Q: The target is a bacterial protein containing a cold-shock domain (CSD), and this sequence may be just one domain of it: MPTGPVAAAPLGACEGTVATFDDPRGLGTVITATGITYPFHCANIADGSRSIEVGAGVRWQVVPGRLGRWEASDIRSSERNPQR

The starting binder is an antibody Fv with a heavy and a light chain: VH: QVQLVQSGAEVKKPGASVKVSCKASGYNITNSGINWMRQAPGQGLEWMGWIAPQINLITYADKFQGRVTFTLDTSISTAYMELSRLRSDDTAVYYCARQDLFAGGAFFDYWGQGTLVTVSS VL: DVVMTQSPLSLPVTLGQPASISCRSSQSLELNPGQYLLHWYLQKPGQSPQLLIYLGSFRDSGVPDRFSGSGSGTDFTLKISRVEAEDVGVYYCMQGLELPRTFGQGTKLEIK

This is the structural model for those sequences.
Amino acid sequence: MPTGPVAAAPLGACEGTVATFDDPRGLGTVITATGITYPFHCANIADGSRSIEVGAGVRWQVVPGRLGRWEASDIRSSERNPQR
Amino acid sequence: QVQLVQSGAEVKKPGASVKVSCKASGYNITNSGINWMRQAPGQGLEWMGWIAPQINLITYADKFQGRVTFTLDTSISTAYMELSRLRSDDTAVYYCARQDLFAGGAFFDYWGQGTLVTVSS
Amino acid sequence: DVVMTQSPLSLPVTLGQPASISCRSSQSLELNPGQYLLHWYLQKPGQSPQLLIYLGSFRDSGVPDRFSGSGSGTDFTLKISRVEAEDVGVYYCMQGLELPRTFGQGTKLEIK
Repeated sequence: MPTGPVAAAPLGACEGTVATFDDPRGLGTVITATGITYPFHCANIADGSRSIEVGAGVRWQVVPGRLGRWEASDIRSSERNPQR
Repeated sequence: QVQLVQSGAEVKKPGASVKVSCKASGYNITNSGINWMRQAPGQGLEWMGWIAPQINLITYADKFQGRVTFTLDTSISTAYMELSRLRSDDTAVYYCARQDLFAGGAFFDYWGQGTLVTVSS
Repeated sequence: DVVMTQSPLSLPVTLGQPASISCRSSQSLELNPGQYLLHWYLQKPGQSPQLLIYLGSFRDSGVPDRFSGSGSGTDFTLKISRVEAEDVGVYYCMQGLELPRTFGQGTKLEIK
């Protein structure tokens, strides 16, 4: 379904910032420039480190999660010349 | 329990500035953003902008850009909104509201009690 | 800016009867399939707004189940199955998809 010329970010690819990270539980959220957050598990940090800094610039894939929620997967550092 | 307590009512003259405080308790303020709204007497709600300084996000609504400043003092868990060059049509109740950054959807789950700012000569 | 339009603006209701409030947005509020960035607030007389419904249909903690939200795309509805005296106030929809956040004009519900 088309969402028009000012539509929300495309399914799959998003860019933004790590908003929260609960290191003991390995749970966090990433946030877009418009203030929309997606939860993630530390296992979905692409470099395998299982840890990430709040405020870091990142890209991710939006995937279906548990209980019908949308989650961030394949979380990577932002590119120097980002494409959407 | 989560609570947002705002500073008391203010009476100002045109051209002055006002600084409204919003003290948060019952949660970790660094895991949230603070949104500011206002409501002119008998009117609806207007979003002024928001701040989440832990992640370097601040946005001011265009209408207030250049006149409003949001700050946060984490040592006392208090957010501030300062509005300068006041006009009579800035008379309103000003609200702070929490946006939990662990939750999705950009909604405001807790609101302060409001601060009436009256601008008159 | 996303324009939010509520109807009716004034809603007198007989105690115990159902009430329905419409909110229409100038663009779709669906971010991902099934995810609608539309929220409802109630401002009771003399109080600050309080969250009722988030993401189109989820009730906030402590909100009675006589309140329900539905809709998709650009058209959303808040329903109260049986109005009680404590439901009096002004109801606002708000969109969370775009900045600036924008509210509907409000619907004043009162007992007639």

Where does it sit on the target?

A: Mainly on the strands carrying target A19, T20, T29, I31 and G35 through Y38, along with the loop residue T34 and W70 on another strand. Numbering is sequential along each chain, not an antibody scheme. All structures and binding effects here are computed, and none has been tested experimentally.

Q: The first trial is L to V at light position 31, where the leucine rests against target I36. Is that an improvement?

A: No, predicted binding is on par, so the starting design stays. Valine only grazes target I36 and Y38, which suggests that the leucine's closer packing contributes little.

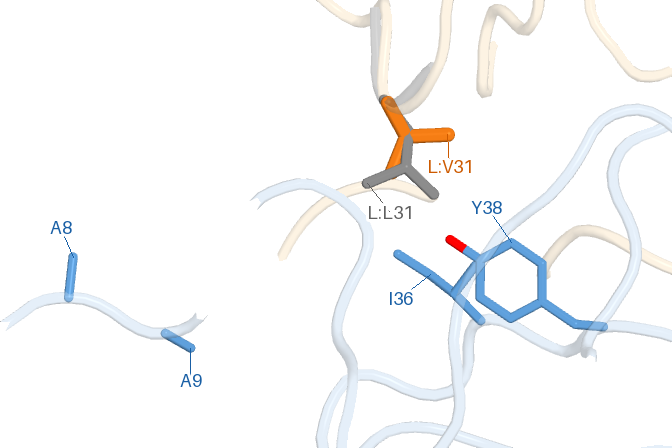
L to V at light position 31 near target I36 and Y38, with the old side chain gray, the new one orange and target residues blue. In every panel, a dashed line is a polar contact in that particular model; the description keeps to bonds found in a majority of the models.

Q: What about P to D at light position 33? The proline lies against target W70 and hydrogen-bonds to it through its own backbone. Worth it?

A: Not for binding, as no change is expected. Aspartate keeps both contacts, so neither seems to need the proline ring. The substitution is left out.

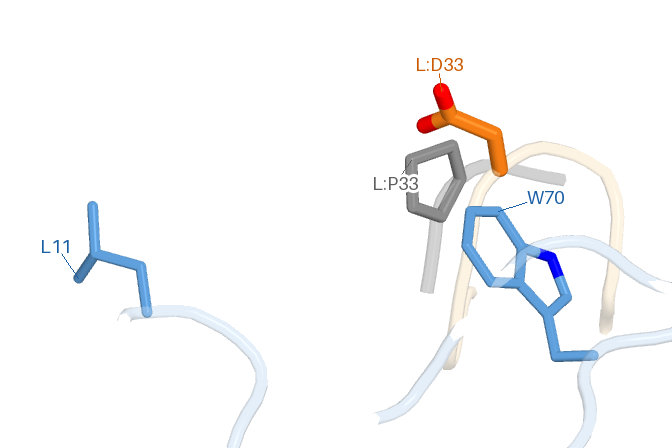
P to D at light position 33, beside target L11 and W70.

Q: Light R101 hydrogen-bonds to the backbone of target T34. Imagine R to S at that position. How would affinity compare?

A: It is predicted to be lower, so arginine stays. Serine makes no lasting contact with the target, probably because it is too short to reach that loop's backbone.

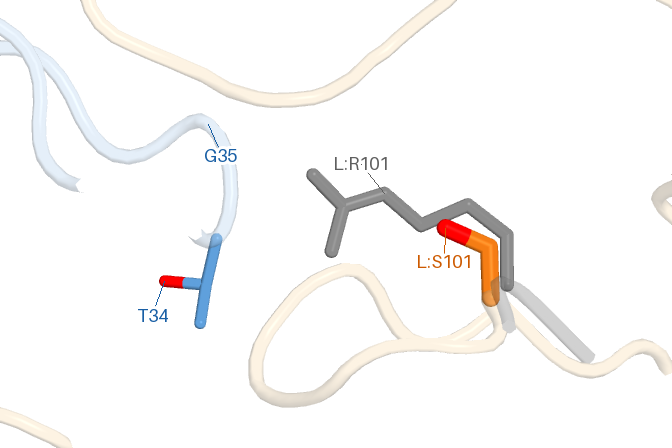
R to S at light position 101, beside target T34 and G35.

Q: Judge L to I at light position 97, where the leucine just brushes target T34 and I36. Does binding drop?

A: No, it is predicted to hold steady, and leucine stays. Isoleucine brushes only T34. With so little contact either way, the branching of the side chain probably matters little.

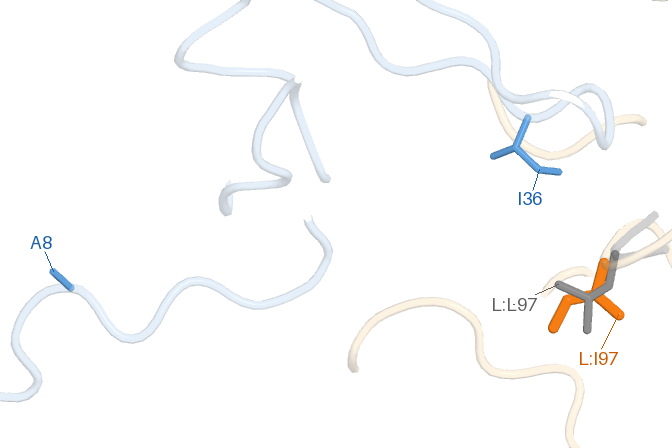
L to I at light position 97, with target A8 and I36.

Q: Light L37 packs against target I36. Would L to V at that position be preferred?

A: No, neither is predicted to bind better, so the design is unchanged. The shorter valine hardly reaches I36. As at light position 31, loosening one hydrophobic contact with this residue appears tolerable.

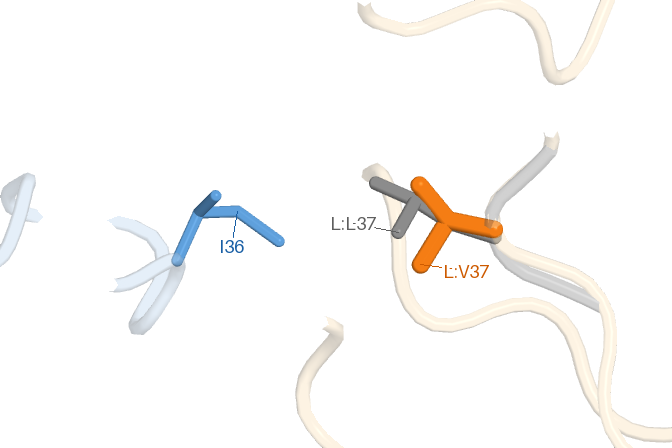
L to V at light position 37, next to target I36.

Q: Light N32 hydrogen-bonds to target Y38 and leans on W70. Is N to Y at position 32 an improvement?

A: No, modelled binding is about level, and asparagine stays. Tyrosine gives up the hydrogen bond and spreads over target L11, Y38, V62 and W70. The wider hydrophobic contact may simply offset the lost bond.

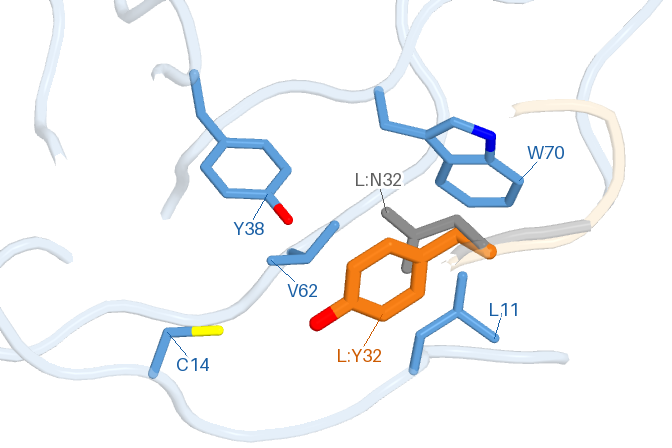
N to Y at light position 32, among target L11, Y38, V62 and W70.

Q: Heavy G104 uses its backbone to hydrogen-bond to target T37. Is G to Q at position 104 worth making?

A: Probably, yes. A gain in binding is predicted, and this becomes the best design so far. Glutamine keeps the existing bond, while its side chain packs against T37 and hydrogen-bonds to that residue's backbone. The likely benefit is an amide that can pair with the strand where glycine has no side chain to offer.

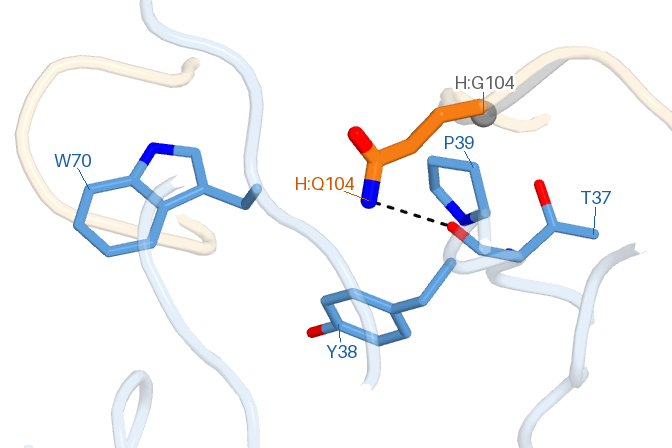
G to Q at heavy position 104, with target T37, Y38, P39 and W70.

Q: Imagine that design with two heavy-chain substitutions, Q to G at position 54 and L to R at position 57. Here the glutamine only skims target V54, and the leucine sits against target I31. How would affinity compare?

A: Higher affinity is predicted, and both are carried forward. Heavy G54 still skims V54, while R57 trades the I31 packing for a hydrogen bond to the backbone of target T32. Elsewhere, heavy L101 gains contact with target T37, and heavy I55 loses target T17. Arginine's long reach to the backbone may help, but neither substitution is tried alone, so the credit cannot be divided.

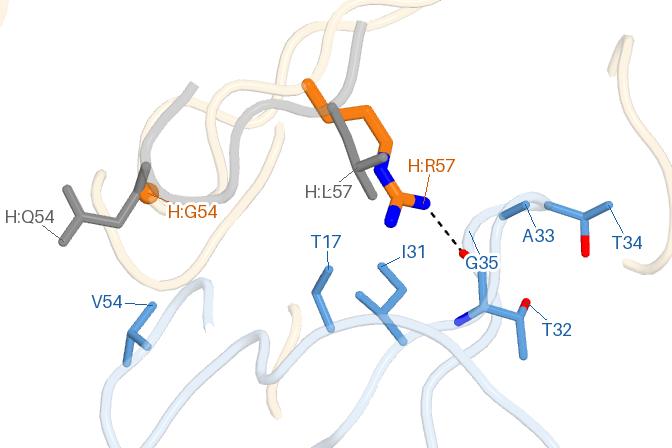
Q to G at heavy position 54 and L to R at heavy position 57, with target I31, T32 and V54.

Q: Judge L to M at heavy position 101 together with L to N at light position 31. The heavy leucine packs against target A19 and T37, and its backbone bonds to T29. The light leucine touches target I36. Does binding drop?

A: Yes, it is predicted to drop, and neither is kept. Methionine contacts A19 and I31 but loses T37 and the T29 bond, and heavy F102 comes off target D22. Light N31 keeps I36 and adds a hydrogen bond to target Y38. The disturbed heavy loop is a plausible cause, though this pair does not isolate it.

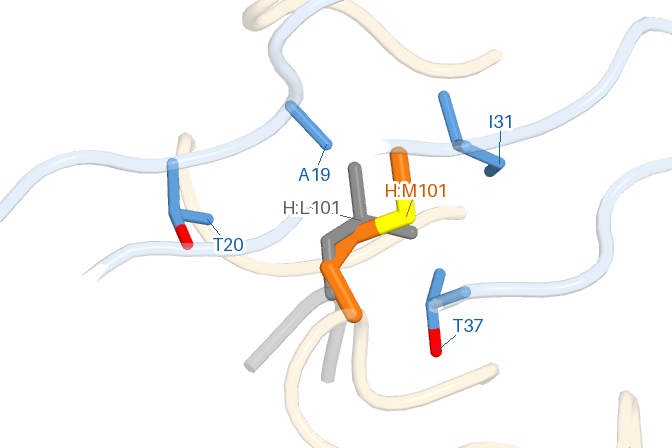
L to M at heavy position 101, with target A19, T20, I31 and T37.

Q: In the best design so far, light N32 rests on target W70. Would N to L at position 32 be preferred?

A: No, the version with asparagine is predicted to bind far better, and it stays. Leucine touches target Y38, V62 and W70, but the heavy chain's contacts shift. Heavy W50 loses target G35, L101 loses target T37, and Q104 loses its bond to the T37 backbone. In return, heavy I55 regains target T17 and R57 bonds to the backbone of target A33.

Since tyrosine is tolerated here in the starting design, neither bulk nor loss of the amide explains this alone. Leucine may settle in a way that pulls the heavy chain out of position.

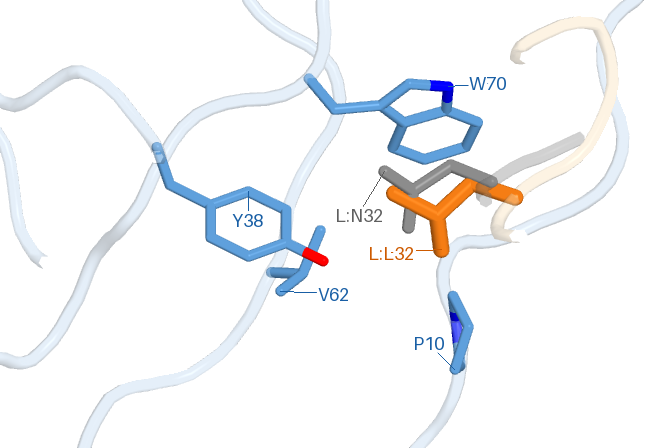
N to L at light position 32, among target P10, Y38, V62 and W70.

Q: Light G96 makes only faint contact with target I36. Is G to A at position 96 an improvement?

A: Yes, an improvement is predicted, and alanine joins the best design so far. Its contact with I36 is still faint, and light L31 loses its packing there, so the contacts do not explain the gain. Alanine might steady the loop by restricting its backbone.

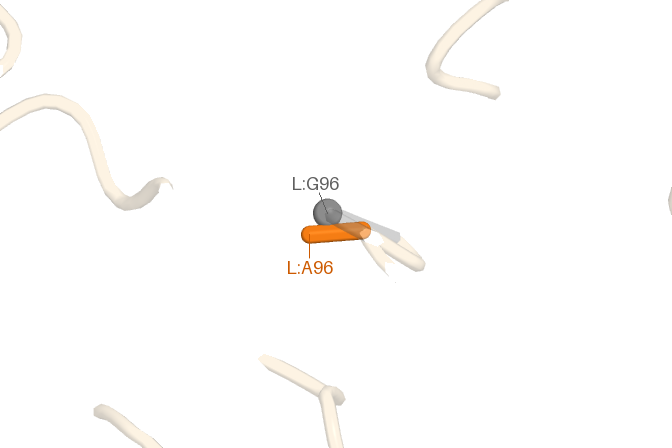
G to A at light position 96, with no target residue near enough to be drawn.

Q: Consider A to V at heavy position 103 plus L to N at light position 31. The alanine's backbone bonds to target T37, and the leucine now only grazes target I36 and Y38. Worth it?

A: Not for binding. No change is expected, and neither is adopted. Valine keeps the T37 bond, which needs no particular side chain. Light N31 bonds to Y38, while light P33 loses its backbone bond to target W70, so these may cancel. Seeing N31 in a neutral pair also hints that methionine is the problem in the earlier one.

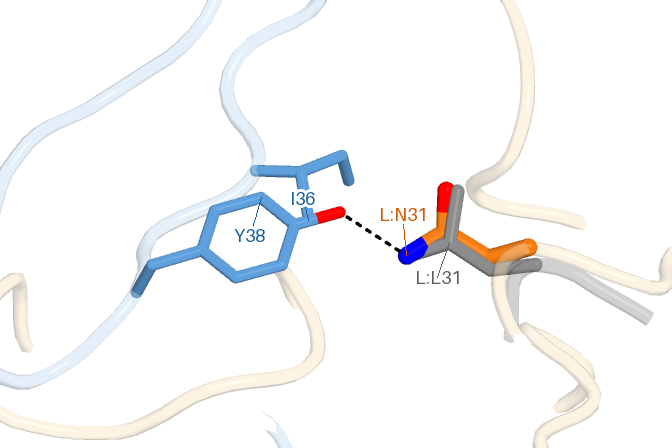
L to N at light position 31, beside target I36 and Y38.

Q: Heavy F102 lies against target T20 and D22. Imagine only F to Y at that position. How would affinity compare?

A: Predicted affinity is roughly unchanged, so phenylalanine stays. Tyrosine keeps T20 and hydrogen-bonds to the D22 backbone, while light P33 loses its bond to target W70. The new bond may do little more than replace those the hydroxyl would make with water.

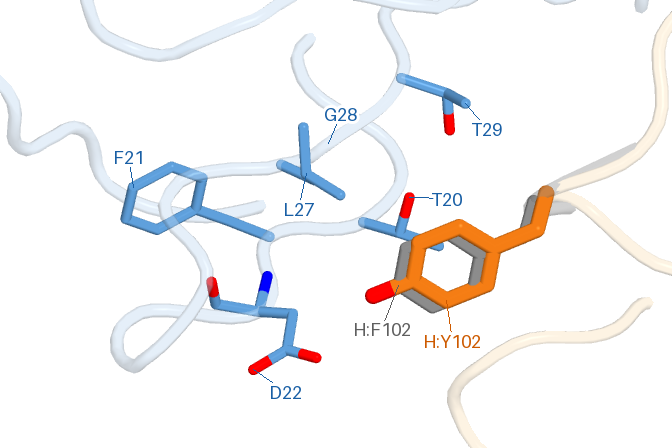
F to Y at heavy position 102, with target T20, F21 and D22.

Q: Judge L to I at heavy position 101, where leucine contacts target A19 and T37 and bonds through its backbone to T29. Does binding drop?

A: Yes, predicted binding drops sharply, and leucine stays. Isoleucine loses that packing and the T29 bond, making only a backbone hydrogen bond to T37. Heavy N31 also loses target T20, heavy F102 loses target D22, and light P33 loses its bond to target W70, although light L31 regains target I36.

Branching next to the backbone probably fits this spot poorly. Methionine loses the T29 bond too, which suggests that leucine's shape matters beyond its hydrophobicity.

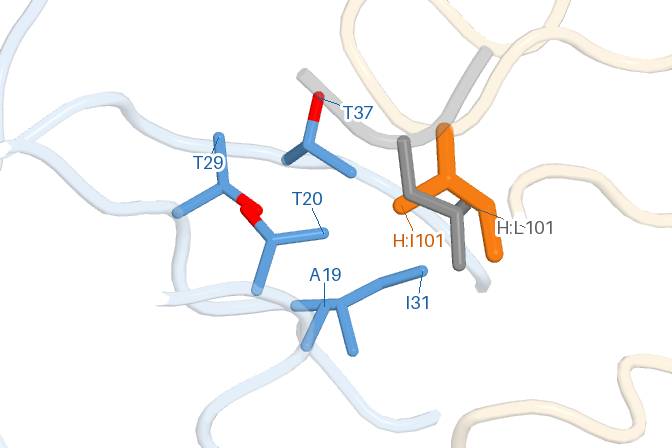
L to I at heavy position 101, with target A19, T29 and T37.

Q: Light L99 sits against target T34. Would L to P at position 99 be preferred?

A: No, neither is expected to bind better, and leucine is retained. Proline still packs against T34, though heavy W50 loses target G35. A compact ring seems to supply enough contact here.

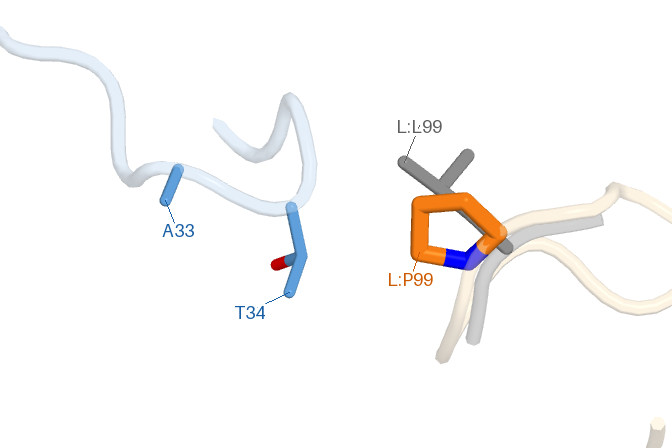
L to P at light position 99, beside target A33 and T34.

Q: Is L to Y at light position 99, replacing that same leucine on target T34, an improvement?

A: No, it is predicted to be on par and is not kept. Tyrosine packs against T34 and hydrogen-bonds to the backbones of target T34 and G35, while heavy W50 again loses G35. The extra bonds bring no evident gain, so this position appears permissive.

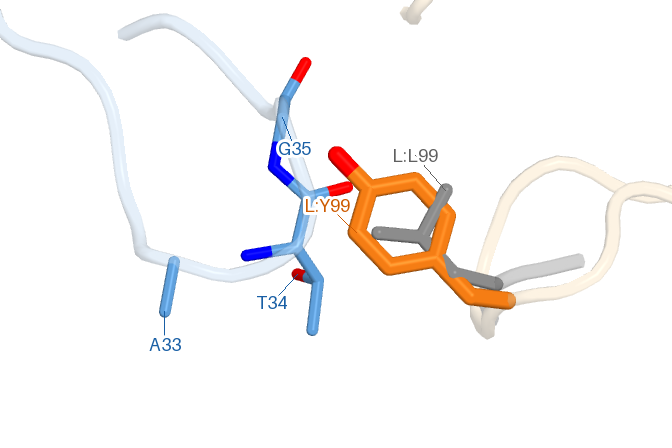
L to Y at light position 99, beside target A33, T34 and G35.

Q: How about F to W at heavy position 102, where phenylalanine covers target T20 and D22? Worth it?

A: Not for binding, with no change expected, so phenylalanine stays. Tryptophan extends across target T20, F21, D22, L27 and G28, while light P33 loses its bond to target W70. All three aromatic residues fare alike, suggesting that the smallest already provides the useful contact.

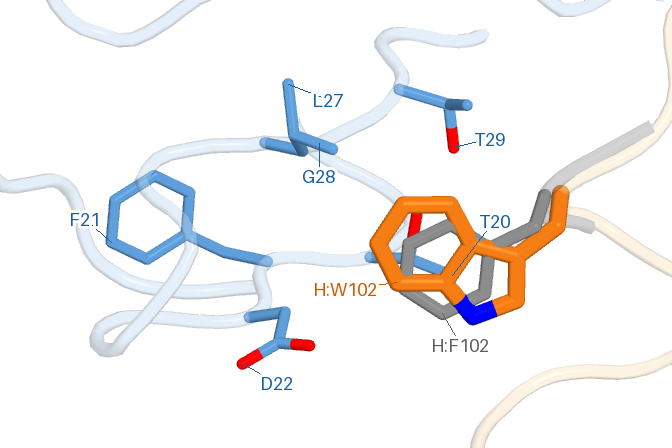
F to W at heavy position 102, with target T20, F21, D22, L27 and G28.

Q: Which design is best overall?

A: The one combining Q to G at heavy position 54, L to R at heavy position 57, G to Q at heavy position 104 and G to A at light position 96. It is predicted to bind far better than the start, and its interface is modelled with confidence. Its sequence is: VH: QVQLVQSGAEVKKPGASVKVSCKASGYNITNSGINWMRQAPGQGLEWMGWIAPGINRITYADKFQGRVTFTLDTSISTAYMELSRLRSDDTAVYYCARQDLFAQGAFFDYWGQGTLVTVSS VL: DVVMTQSPLSLPVTLGQPASISCRSSQSLELNPGQYLLHWYLQKPGQSPQLLIYLGSFRDSGVPDRFSGSGSGTDFTLKISRVEAEDVGVYYCMQALELPRTFGQGTKLEIK

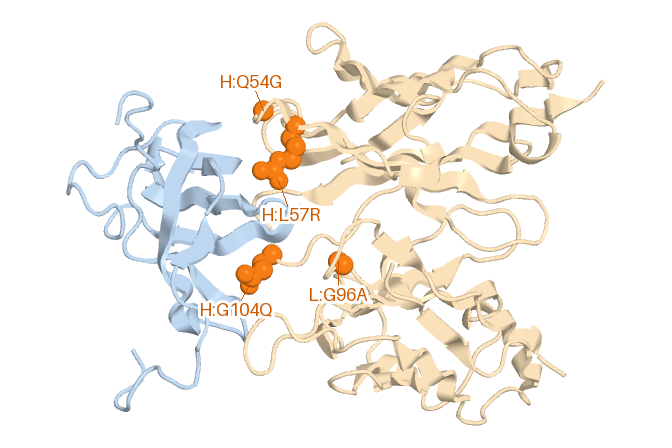
The final complex, with the target pale blue, the binder pale orange and side chains that differ from the start as orange spheres.

Q: What does this target want from a binder?

A: The predictions favor long polar side chains that reach its backbone: heavy R57 to target T32, light R101 to T34, heavy Q99 to G35, and heavy Q104 to T37 and W70. The support for R57 comes only alongside heavy G54.

They also favor leucine at heavy position 101, fitted against target A19 and T37, an aromatic ring at heavy position 102 over target T20, and alanine over glycine at light position 96. Heavy W50 and I55 cover target I31, while light N32, P33 and Q35 gather around target W70.

They argue against serine at light position 101, leucine at light position 32, and isoleucine or possibly methionine at heavy position 101. Light positions 31, 33, 37, 97 and 99 tolerate the single substitutions tried without a predicted gain. Extra contact at one residue is no guarantee of progress, especially when contacts elsewhere loosen.